Interviewer: A methionine sits at the heart of the site on our target, a HigA-family addiction module antidote protein from Pseudomonadota.

The target sequence is: MMHNPPHPGELLRDEVIGALDLSVTEAASRLAMSRVALSRVLNGKAGISPDLAVRLEQAGASTARAWLAMQANYDLWCAMQHKQPPVRRLQDATDETGTADAYGHA

The starting minibinder is: SSSSSSRREILEELEEEVEEMVEELREALEKAKEYLKENGGDADSKEGRLYLRISLKIYEVLEEQEEAIREALRS

The two are predicted to dock like this:
């Protein structure tokens, strides 16, 4: 059981860039992005954008959809870790039936 | 005797679970191989093996993330 699922940037850092023994500068060059932008992704400060996901697929690192799925799951998990404001159900019958009836209709 | 019967049923359930997990991994690998071939790749090349390894690692991460999400929904 994992309390903190991995950020997709960790996989990119360790299993792609690290596994190929590339510097961050060289990896950024091949992915057509700045070193700073790539570094933010590798350190979990930015997500895998759709553009980056497409470039990863073109560069031979699996599919764009797979990278985006990981990012979406990570973002969903993060949203679940903090308290949301009060939310009402969209199909609450009180809005459809009205609560204006005080008593005594039947 | 009833104890040995109950343990046999538990082992059969575990064996079925392992078989399902193996099949899921085979399906993930097969899809990755199919996609690689459709894009002109060769699974036996260095590039192809890296592609497949990354794809299976992504599958593993996705499963870890899905479990974390399920746990968060239950708490």
């Amino acid at each position: 059981m994992m309390h903190n699922p991995p950020h997709p940037g960790e996989l990119l850092r360790d299993e792609v860039i690290g596994a190929l023994d590339l510097s961050v500068t060289e990896a950024a060059s091949r992915l057509a992005m700045s070193r700073v932008a790539l570094s933010r992704v590798l350190n979990g400060k930015a997500g895998i954008s759709p553009d980056l996901a497409v470039r990863l697929e073109q560069a031979g690192a699996s599919t764009a959809r797979a990278w985006l799925a990981m990012q979406a799951n990570y973002d969903l998990w993060c949203a679940m870790q903090h308290k949301q404001p009060p939310v009402r159900r969209l199909q609450d019958a009180t809005d459809e039936t009205g609560t204006a009836d005080a008593y005594g209709h039947a | 005797s009833s104890s040995s019967s109950s343990r046999r049923e538990i082992l059969e359930e575990l064996e079925e679970e392992v078989e399902e997990m193996v099949e899921e991994l085979r399906e993930a690998l097969e899809k990755a191989k199919e996609y690689l071939k459709e894009n002109g790749g060769d699974a036996d090349s260095k590039e192809g093996r890296l592609y497949l390894r990354i794809s299976l690692k992504i599958y593993e991460v996705l499963e870890e993330q899905e479990e974390a999400i399920r746990e968060a929904l239950r708490s």

How do they meet?

Designer: That methionine is target Met70, surrounded by Ile58, Val61, Leu62 and Gln65 of the binder's third helix. All structures and binding outcomes here are computed predictions, not measurements. Each design adds swaps to the parent, the best binder so far.

Interviewer: Does K57D+E66L raise, lower or preserve binding?

Designer: It lowers predicted binding sharply, leaving no reliable pose. Binder Lys57 lies against target Glu15, so aspartate there may bring like charges together, though E66L could share the blame.

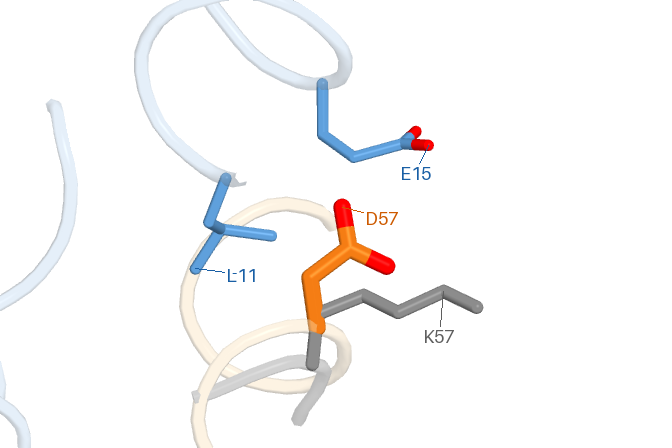
K57D near target Leu11 and Glu15, with the old side chain gray, the new one orange and target residues blue. Here and below, any dashes link polar atoms that lie close in one sampled model; the discussion ignores those that don't recur across predictions.

Interviewer: Does the binder attach better after E64D+E66A+I69M?

Designer: No, it is predicted to attach less well. Binder Ile69 meets target Asn73, Leu76, Trp77 and Met80, while methionine keeps only Asn73 and Leu76. Binder Ala72 and Leu73 also leave target Met80. The replaced glutamates only graze the target.

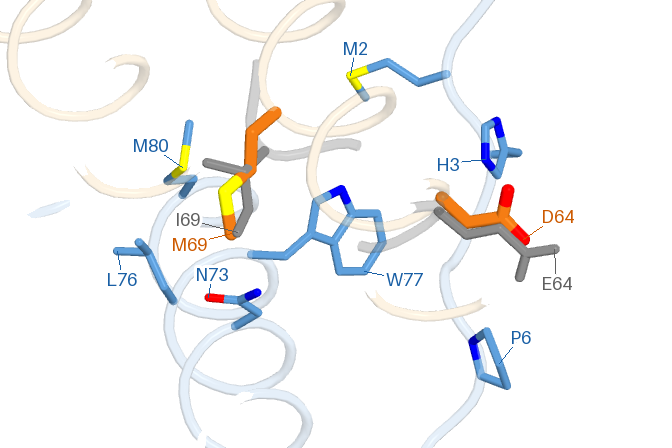
I69M and E64D with target His3, Pro6, Asn73, Leu76, Trp77 and Met80.

Interviewer: What follows from Y51F+E66Q+A68V?

Designer: Nothing, as predicted binding goes, so the parent stays. Binder Phe51 trades target Gly60 for Thr63, and binder Val68 touches target Trp77 instead of Pro5.

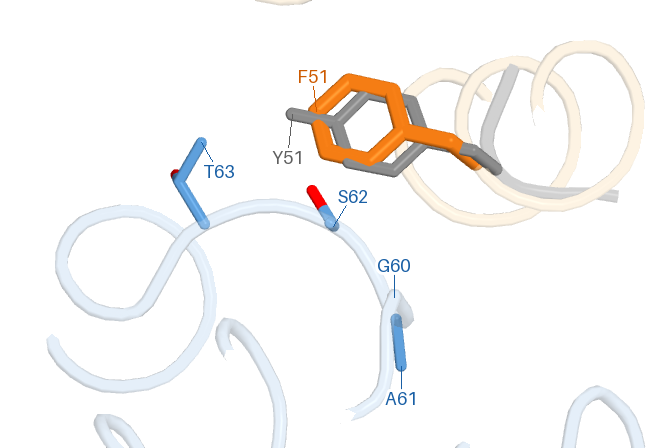
Y51F beside target Gly60, Ala61, Ser62 and Thr63.

Interviewer: What does I69F+A72M do to binding?

Designer: It lowers it, in the prediction. Binder Phe69 keeps isoleucine's partners and Met72 adds target Trp77, but binder Ala68 leaves target Pro5 and binder Leu73 leaves target Met80. The added bulk may unseat this end of the helix.

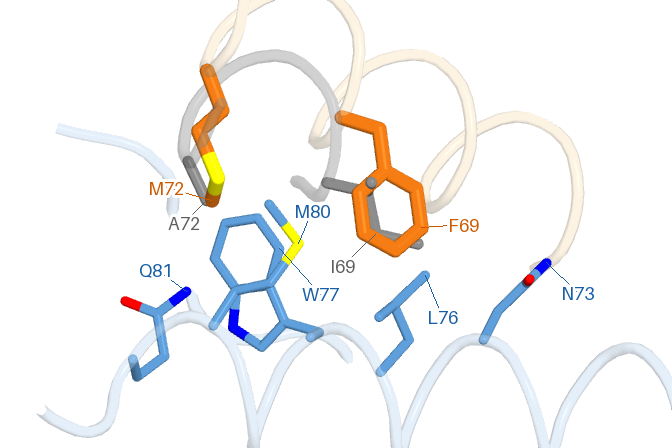
I69F and A72M with target Asn73, Leu76, Trp77 and Met80.

Interviewer: Is attachment better with V18I+M21D+Y51F?

Designer: Yes, it is predicted to be better, and this becomes the parent. Binder Phe51 again rests on target Ser62 and Thr63, and binder Ile54 reaches that serine. Ile18 and Asp21, in the binder's first helix, make no lasting target contact, so the contacts don't explain why this design outdoes the earlier one with Y51F.

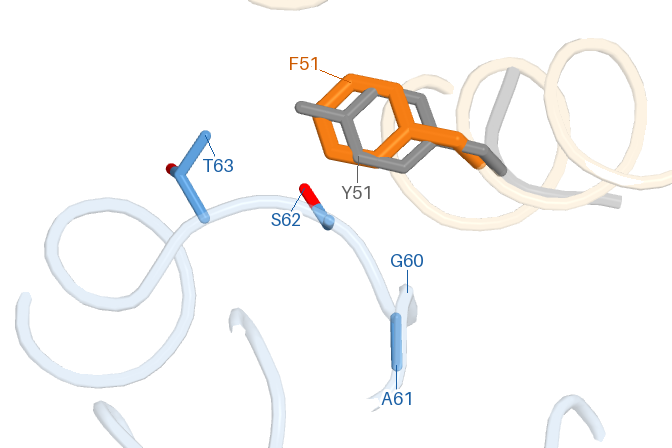
Y51F at the target loop from Gly60 to Thr63.

Interviewer: How would you sum up I58L+I69F+L73E?

Designer: A large predicted decline. Binder Leu58 and Phe69 keep the old partners, but Glu73 and Ala72 lose target Met80, and binder Gln65 loses its hydrogen bond to the target's Pro6 backbone. A charged glutamate probably suits that nonpolar methionine poorly, though no swap is isolated.

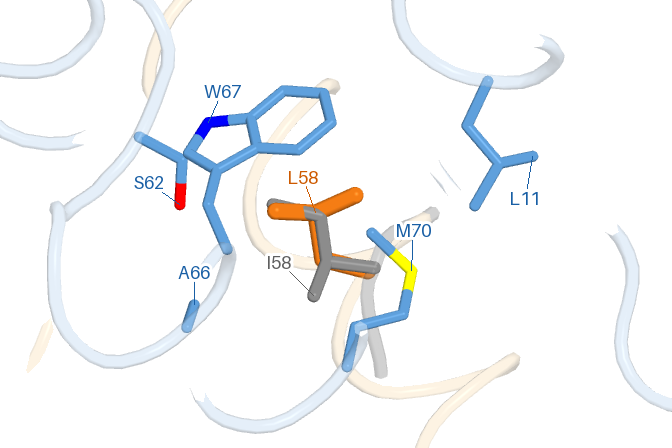
I58L among target Leu11, Ala66, Trp67 and Met70.

Interviewer: Which way does S55N+L62M+Q65D move binding, if at all?

Designer: Far down, by prediction. Binder Asn55 and Met62 preserve the old contacts, but Asp65 loses glutamine's hydrogen bonds to the target backbone at Pro6 and Met70. Aspartate is shorter and lacks the amide donor, which may explain the loss.

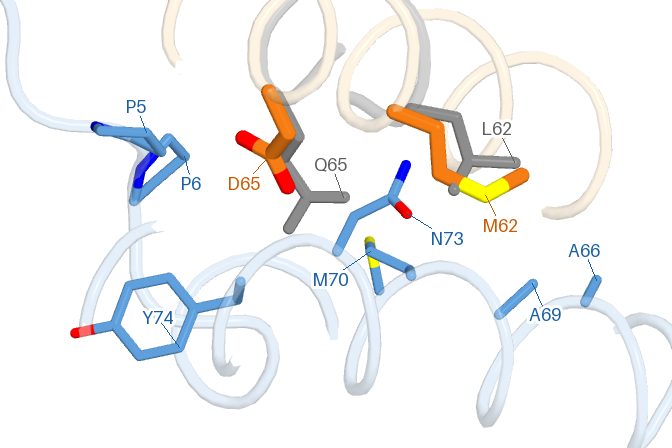
Q65D and L62M with target Pro5, Pro6, Ala69, Met70 and Asn73.

Interviewer: Does F51N+L62R+A68L make it attach better?

Designer: No, modelled attachment is much weaker. Binder Arg62 puts a charge against nonpolar target Ala69 and Met70, which is probably costly. Binder Asn51 exchanges ring packing for backbone hydrogen bonds, and binder Tyr35 loses its bond to target Glu57. Binder Leu68 does add target Trp77.

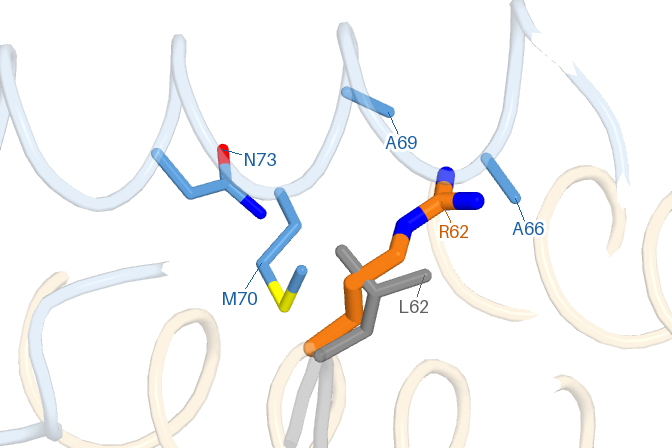
L62R beside target Ala66, Ala69, Met70 and Asn73.

Interviewer: What is the consequence of Y35M+Q65L+E67D?

Designer: A steep decline in computed binding. Binder Met35 abandons target Glu57 and Thr63, and the Leu65 side chain cannot make glutamine's hydrogen bonds. The binder shifts, taking its Leu62 off target Ala69 and Met70, so those polar contacts may help position it.

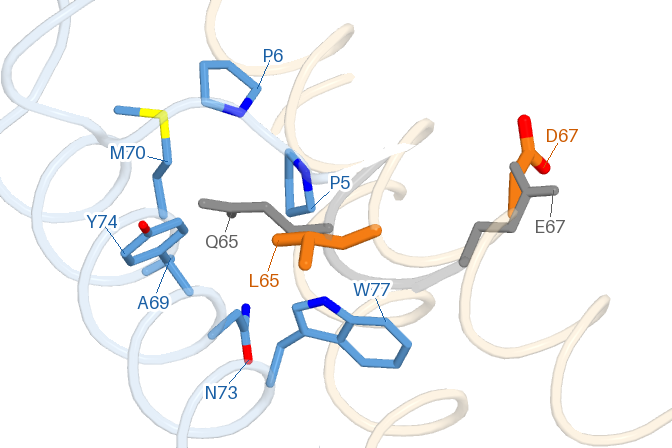
Q65L and E67D with target Pro5, Pro6, Met70, Asn73 and Trp77.

Interviewer: Does F51D+I54T+I69M raise, lower or preserve binding?

Designer: It lowers predicted binding greatly, and no dependable pose emerges. In the parent, Phe51 and Ile54 cover target Val16 and the loop from Ala61 to Thr63. Smaller, polar replacements plausibly weaken that packing, with I69M possibly contributing.

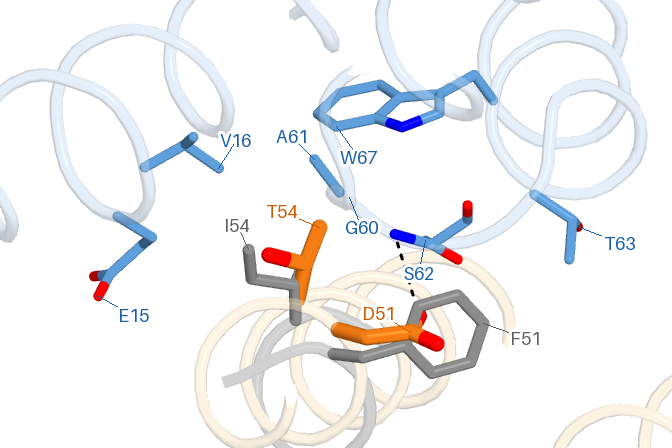
I54T and F51D with target Val16, Ala61, Ser62 and Thr63.

Interviewer: Does it hold on better after F51Q+R53N+K57W?

Designer: No, it is expected to hold far less well, and its placement is uncertain. Binder Arg53 forms a salt bridge with target Glu15, with binder Lys57 alongside. Removing both positive charges, plus the binder's Phe51 ring, likely strips this region of support.

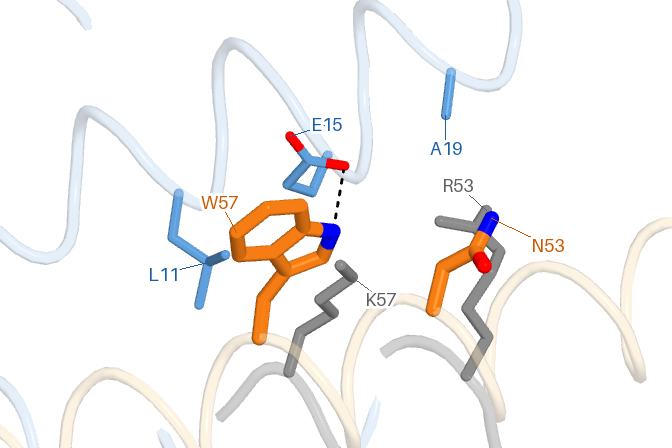
K57W and R53N near target Leu11, Glu15 and Ala19.

Interviewer: Your word for I58Y+L62F+E64G?

Designer: Decline, a large one in the prediction, without a trustworthy pose. Binder Ile58 nestles among target Leu11, Ala66, Trp67 and Met70, where tyrosine may not fit. Glycine may also loosen the helix, and the effects can't be separated.

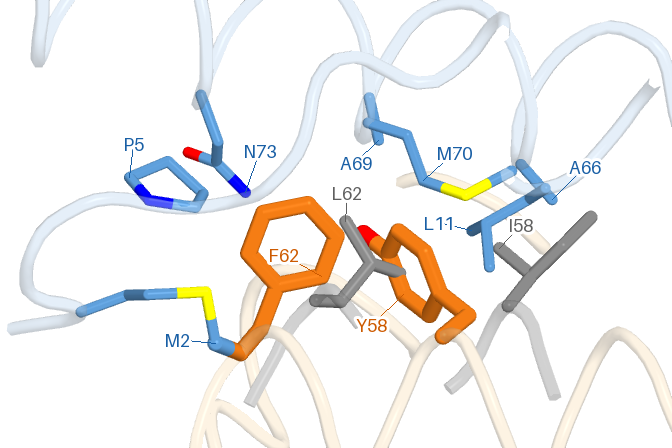
I58Y and L62F with target Leu11, Ala66, Ala69 and Met70.

Interviewer: How does Q65M+A68N+I69W affect binding?

Designer: It lowers modelled binding severely. Binder Met65 loses the hydrogen bonds to the target backbone, Asn68 gives up target Pro5, and Trp69 loses target Asn73. Binder Ala72 and Leu73 also leave target Met80, perhaps displaced by the large ring.

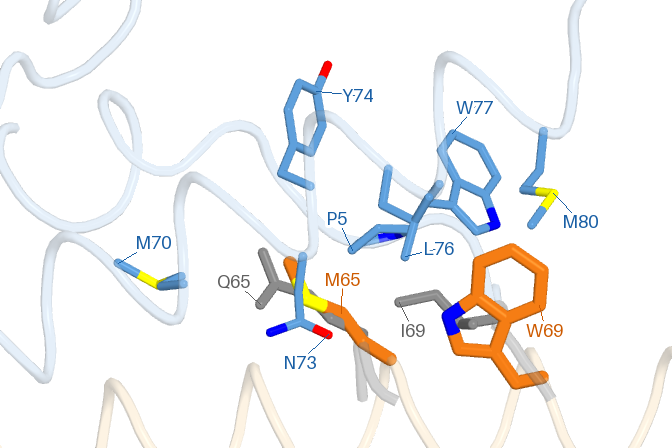
Q65M and I69W with target Pro5, Met70, Asn73, Trp77 and Met80.

Interviewer: Is attachment better after Q65I+E67S?

Designer: No, it is predicted to be much worse. Binder Ile65 reaches target Tyr74 and Trp77 but forfeits the backbone hydrogen bonds, and the pose moves. Binder position 67 has no stable target contact either way, so losing glutamine is the likelier cause.

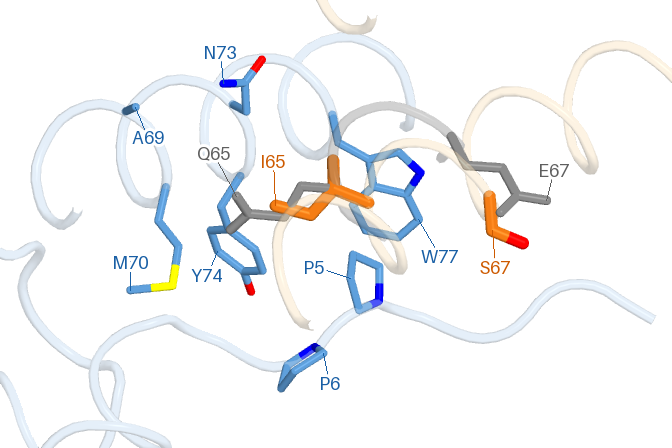
Q65I and E67S with target Pro5, Met70, Asn73, Tyr74 and Trp77.

Interviewer: L14M+L50F+L62F?

Designer: Improvement, as predicted, making this the parent. Binder Phe50 keeps target Leu20 and adds Gly60 and Ala61, while binder Phe62 stays on target Ala69 and Met70. The pose shifts and the binder's first helix engages: its Met14 meets target Leu76 and Trp77, and its Arg7 and Ile10 meet target Met80. This broader packing seems to outweigh lost hydrogen bonds to target Glu57 and Pro6, though no single swap can take credit.

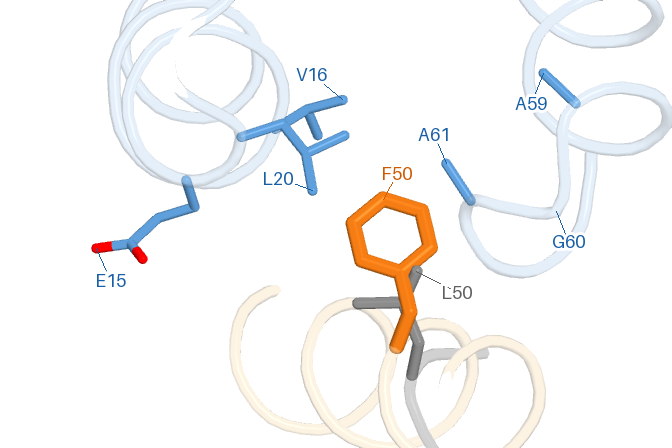
L50F near target Val16, Leu20, Gly60 and Ala61.

Interviewer: Does S1P+R7F raise, lower or preserve binding?

Designer: It lowers it heavily, by prediction. Binder Arg7 hydrogen-bonds to the backbone of target Met80, whereas phenylalanine finds no lasting partner. Binder Ile10 and Leu11 lose that methionine too, suggesting arginine helps hold the first helix down. Binder position 1 stays out of contact.

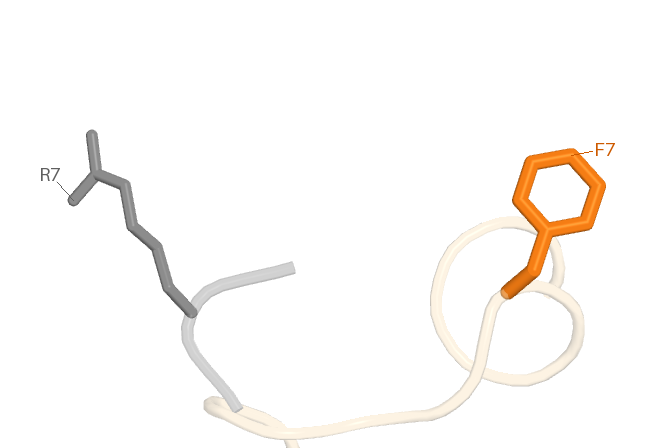
R7F with the old binder laid onto the new pose and no target residue near enough to draw.

Interviewer: Does F62L+Q65S+E67A attach better?

Designer: No, less well in the model. Binder Leu62 keeps the same partners, and Ser65 still bonds to target Asn73 but misses the Met70 backbone, probably for lack of reach. The binder moves, drawing its Arg7 and Ile10 off target Met80.

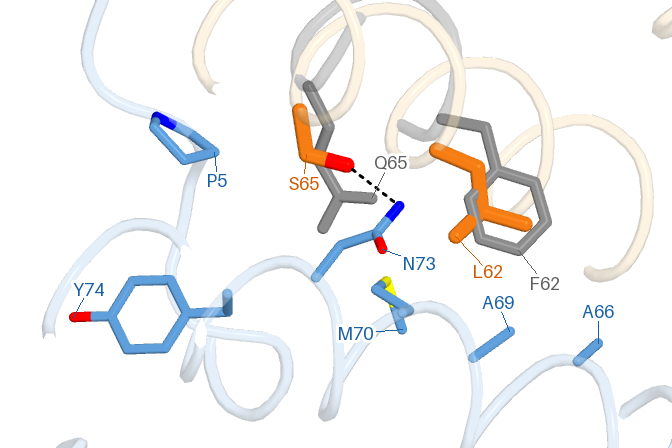
Q65S and F62L with target Pro5, Ala69, Met70 and Asn73.

Interviewer: How would you sum up G40P+E64I?

Designer: A predicted improvement, and both swaps are kept. Binder Glu64 only brushes target Pro6, while isoleucine settles against target Pro5, plausibly a better match for a nonpolar ring. Pro40, in the binder's second helix, has no stable target contact but could act indirectly.

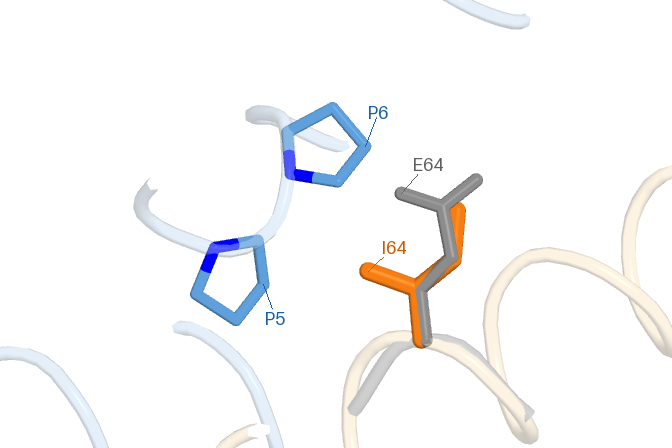
E64I beside target Pro5 and Pro6.

Interviewer: What does S5E+I54V do to binding?

Designer: It roughly preserves predicted binding, so the parent stays. The smaller binder Val54 keeps target Val16, Ala61 and Ser62 but drops Glu15 and Trp67, apparently at little cost. Binder Glu5 doesn't engage the target.

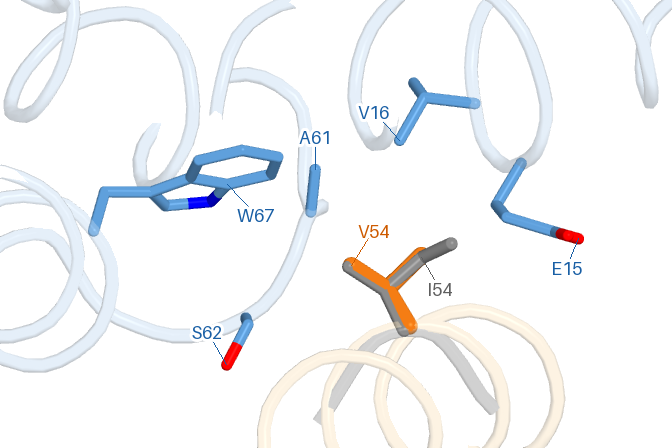
I54V with target Glu15, Val16, Ala61, Ser62 and Trp67.

Interviewer: Which design is best overall?

Designer: The one carrying L14M+V18I+M21D+G40P+L50F+Y51F+L62F+E64I, predicted to bind far better than the start, with a confidently modelled interface.

Its sequence is: SSSSSSRREILEEMEEEIEEDVEELREALEKAKEYLKENPGDADSKEGRFFLRISLKIYEVFEIQEEAIREALRS

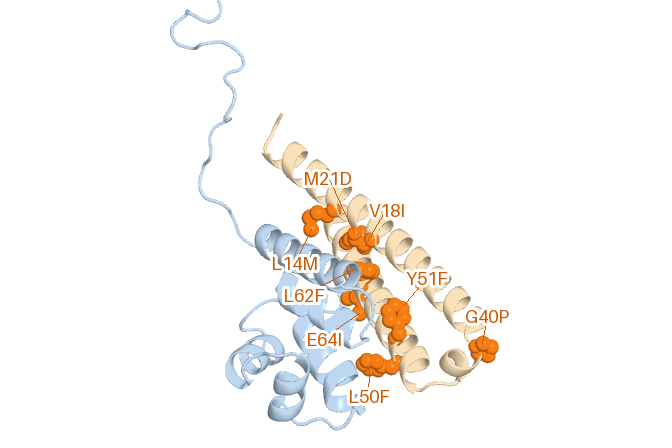
The whole final complex, target pale blue and binder pale orange, with side chains that differ from the start as orange spheres.

Interviewer: What does this target want from a binder?

Designer: The predictions favor a nonpolar face along the binder's third helix. Phe50 and Phe51 cover the target loop from Gly60 to Thr63, with isoleucine or valine at binder position 54. Binder Ile58, Val61 and Phe62 surround target Met70, and binder Ile64 meets target Pro5. They also favor well-placed polar groups: binder Arg53 and Lys57 beside target Glu15, and binder Gln65 bonding to target Asn73 and the Met70 backbone.

The binder's first helix widens the interface. Its Ile10, Leu11 and Met14 gather around target Met80, its Asp21 bonds to target Asn73, and its Glu24 pairs with target Arg65. Binder Arg7 seems worth keeping, although it is not among the final contacts.

Because swaps come in groups, what to avoid is an inference. Every design replacing binder Gln65 or Ile69 is predicted to bind worse. So is every one that removes the positive charge at binder position 57, puts a nonaromatic polar residue at 51, or brings tyrosine at 58 or arginine at 62 to the patch around target Met70.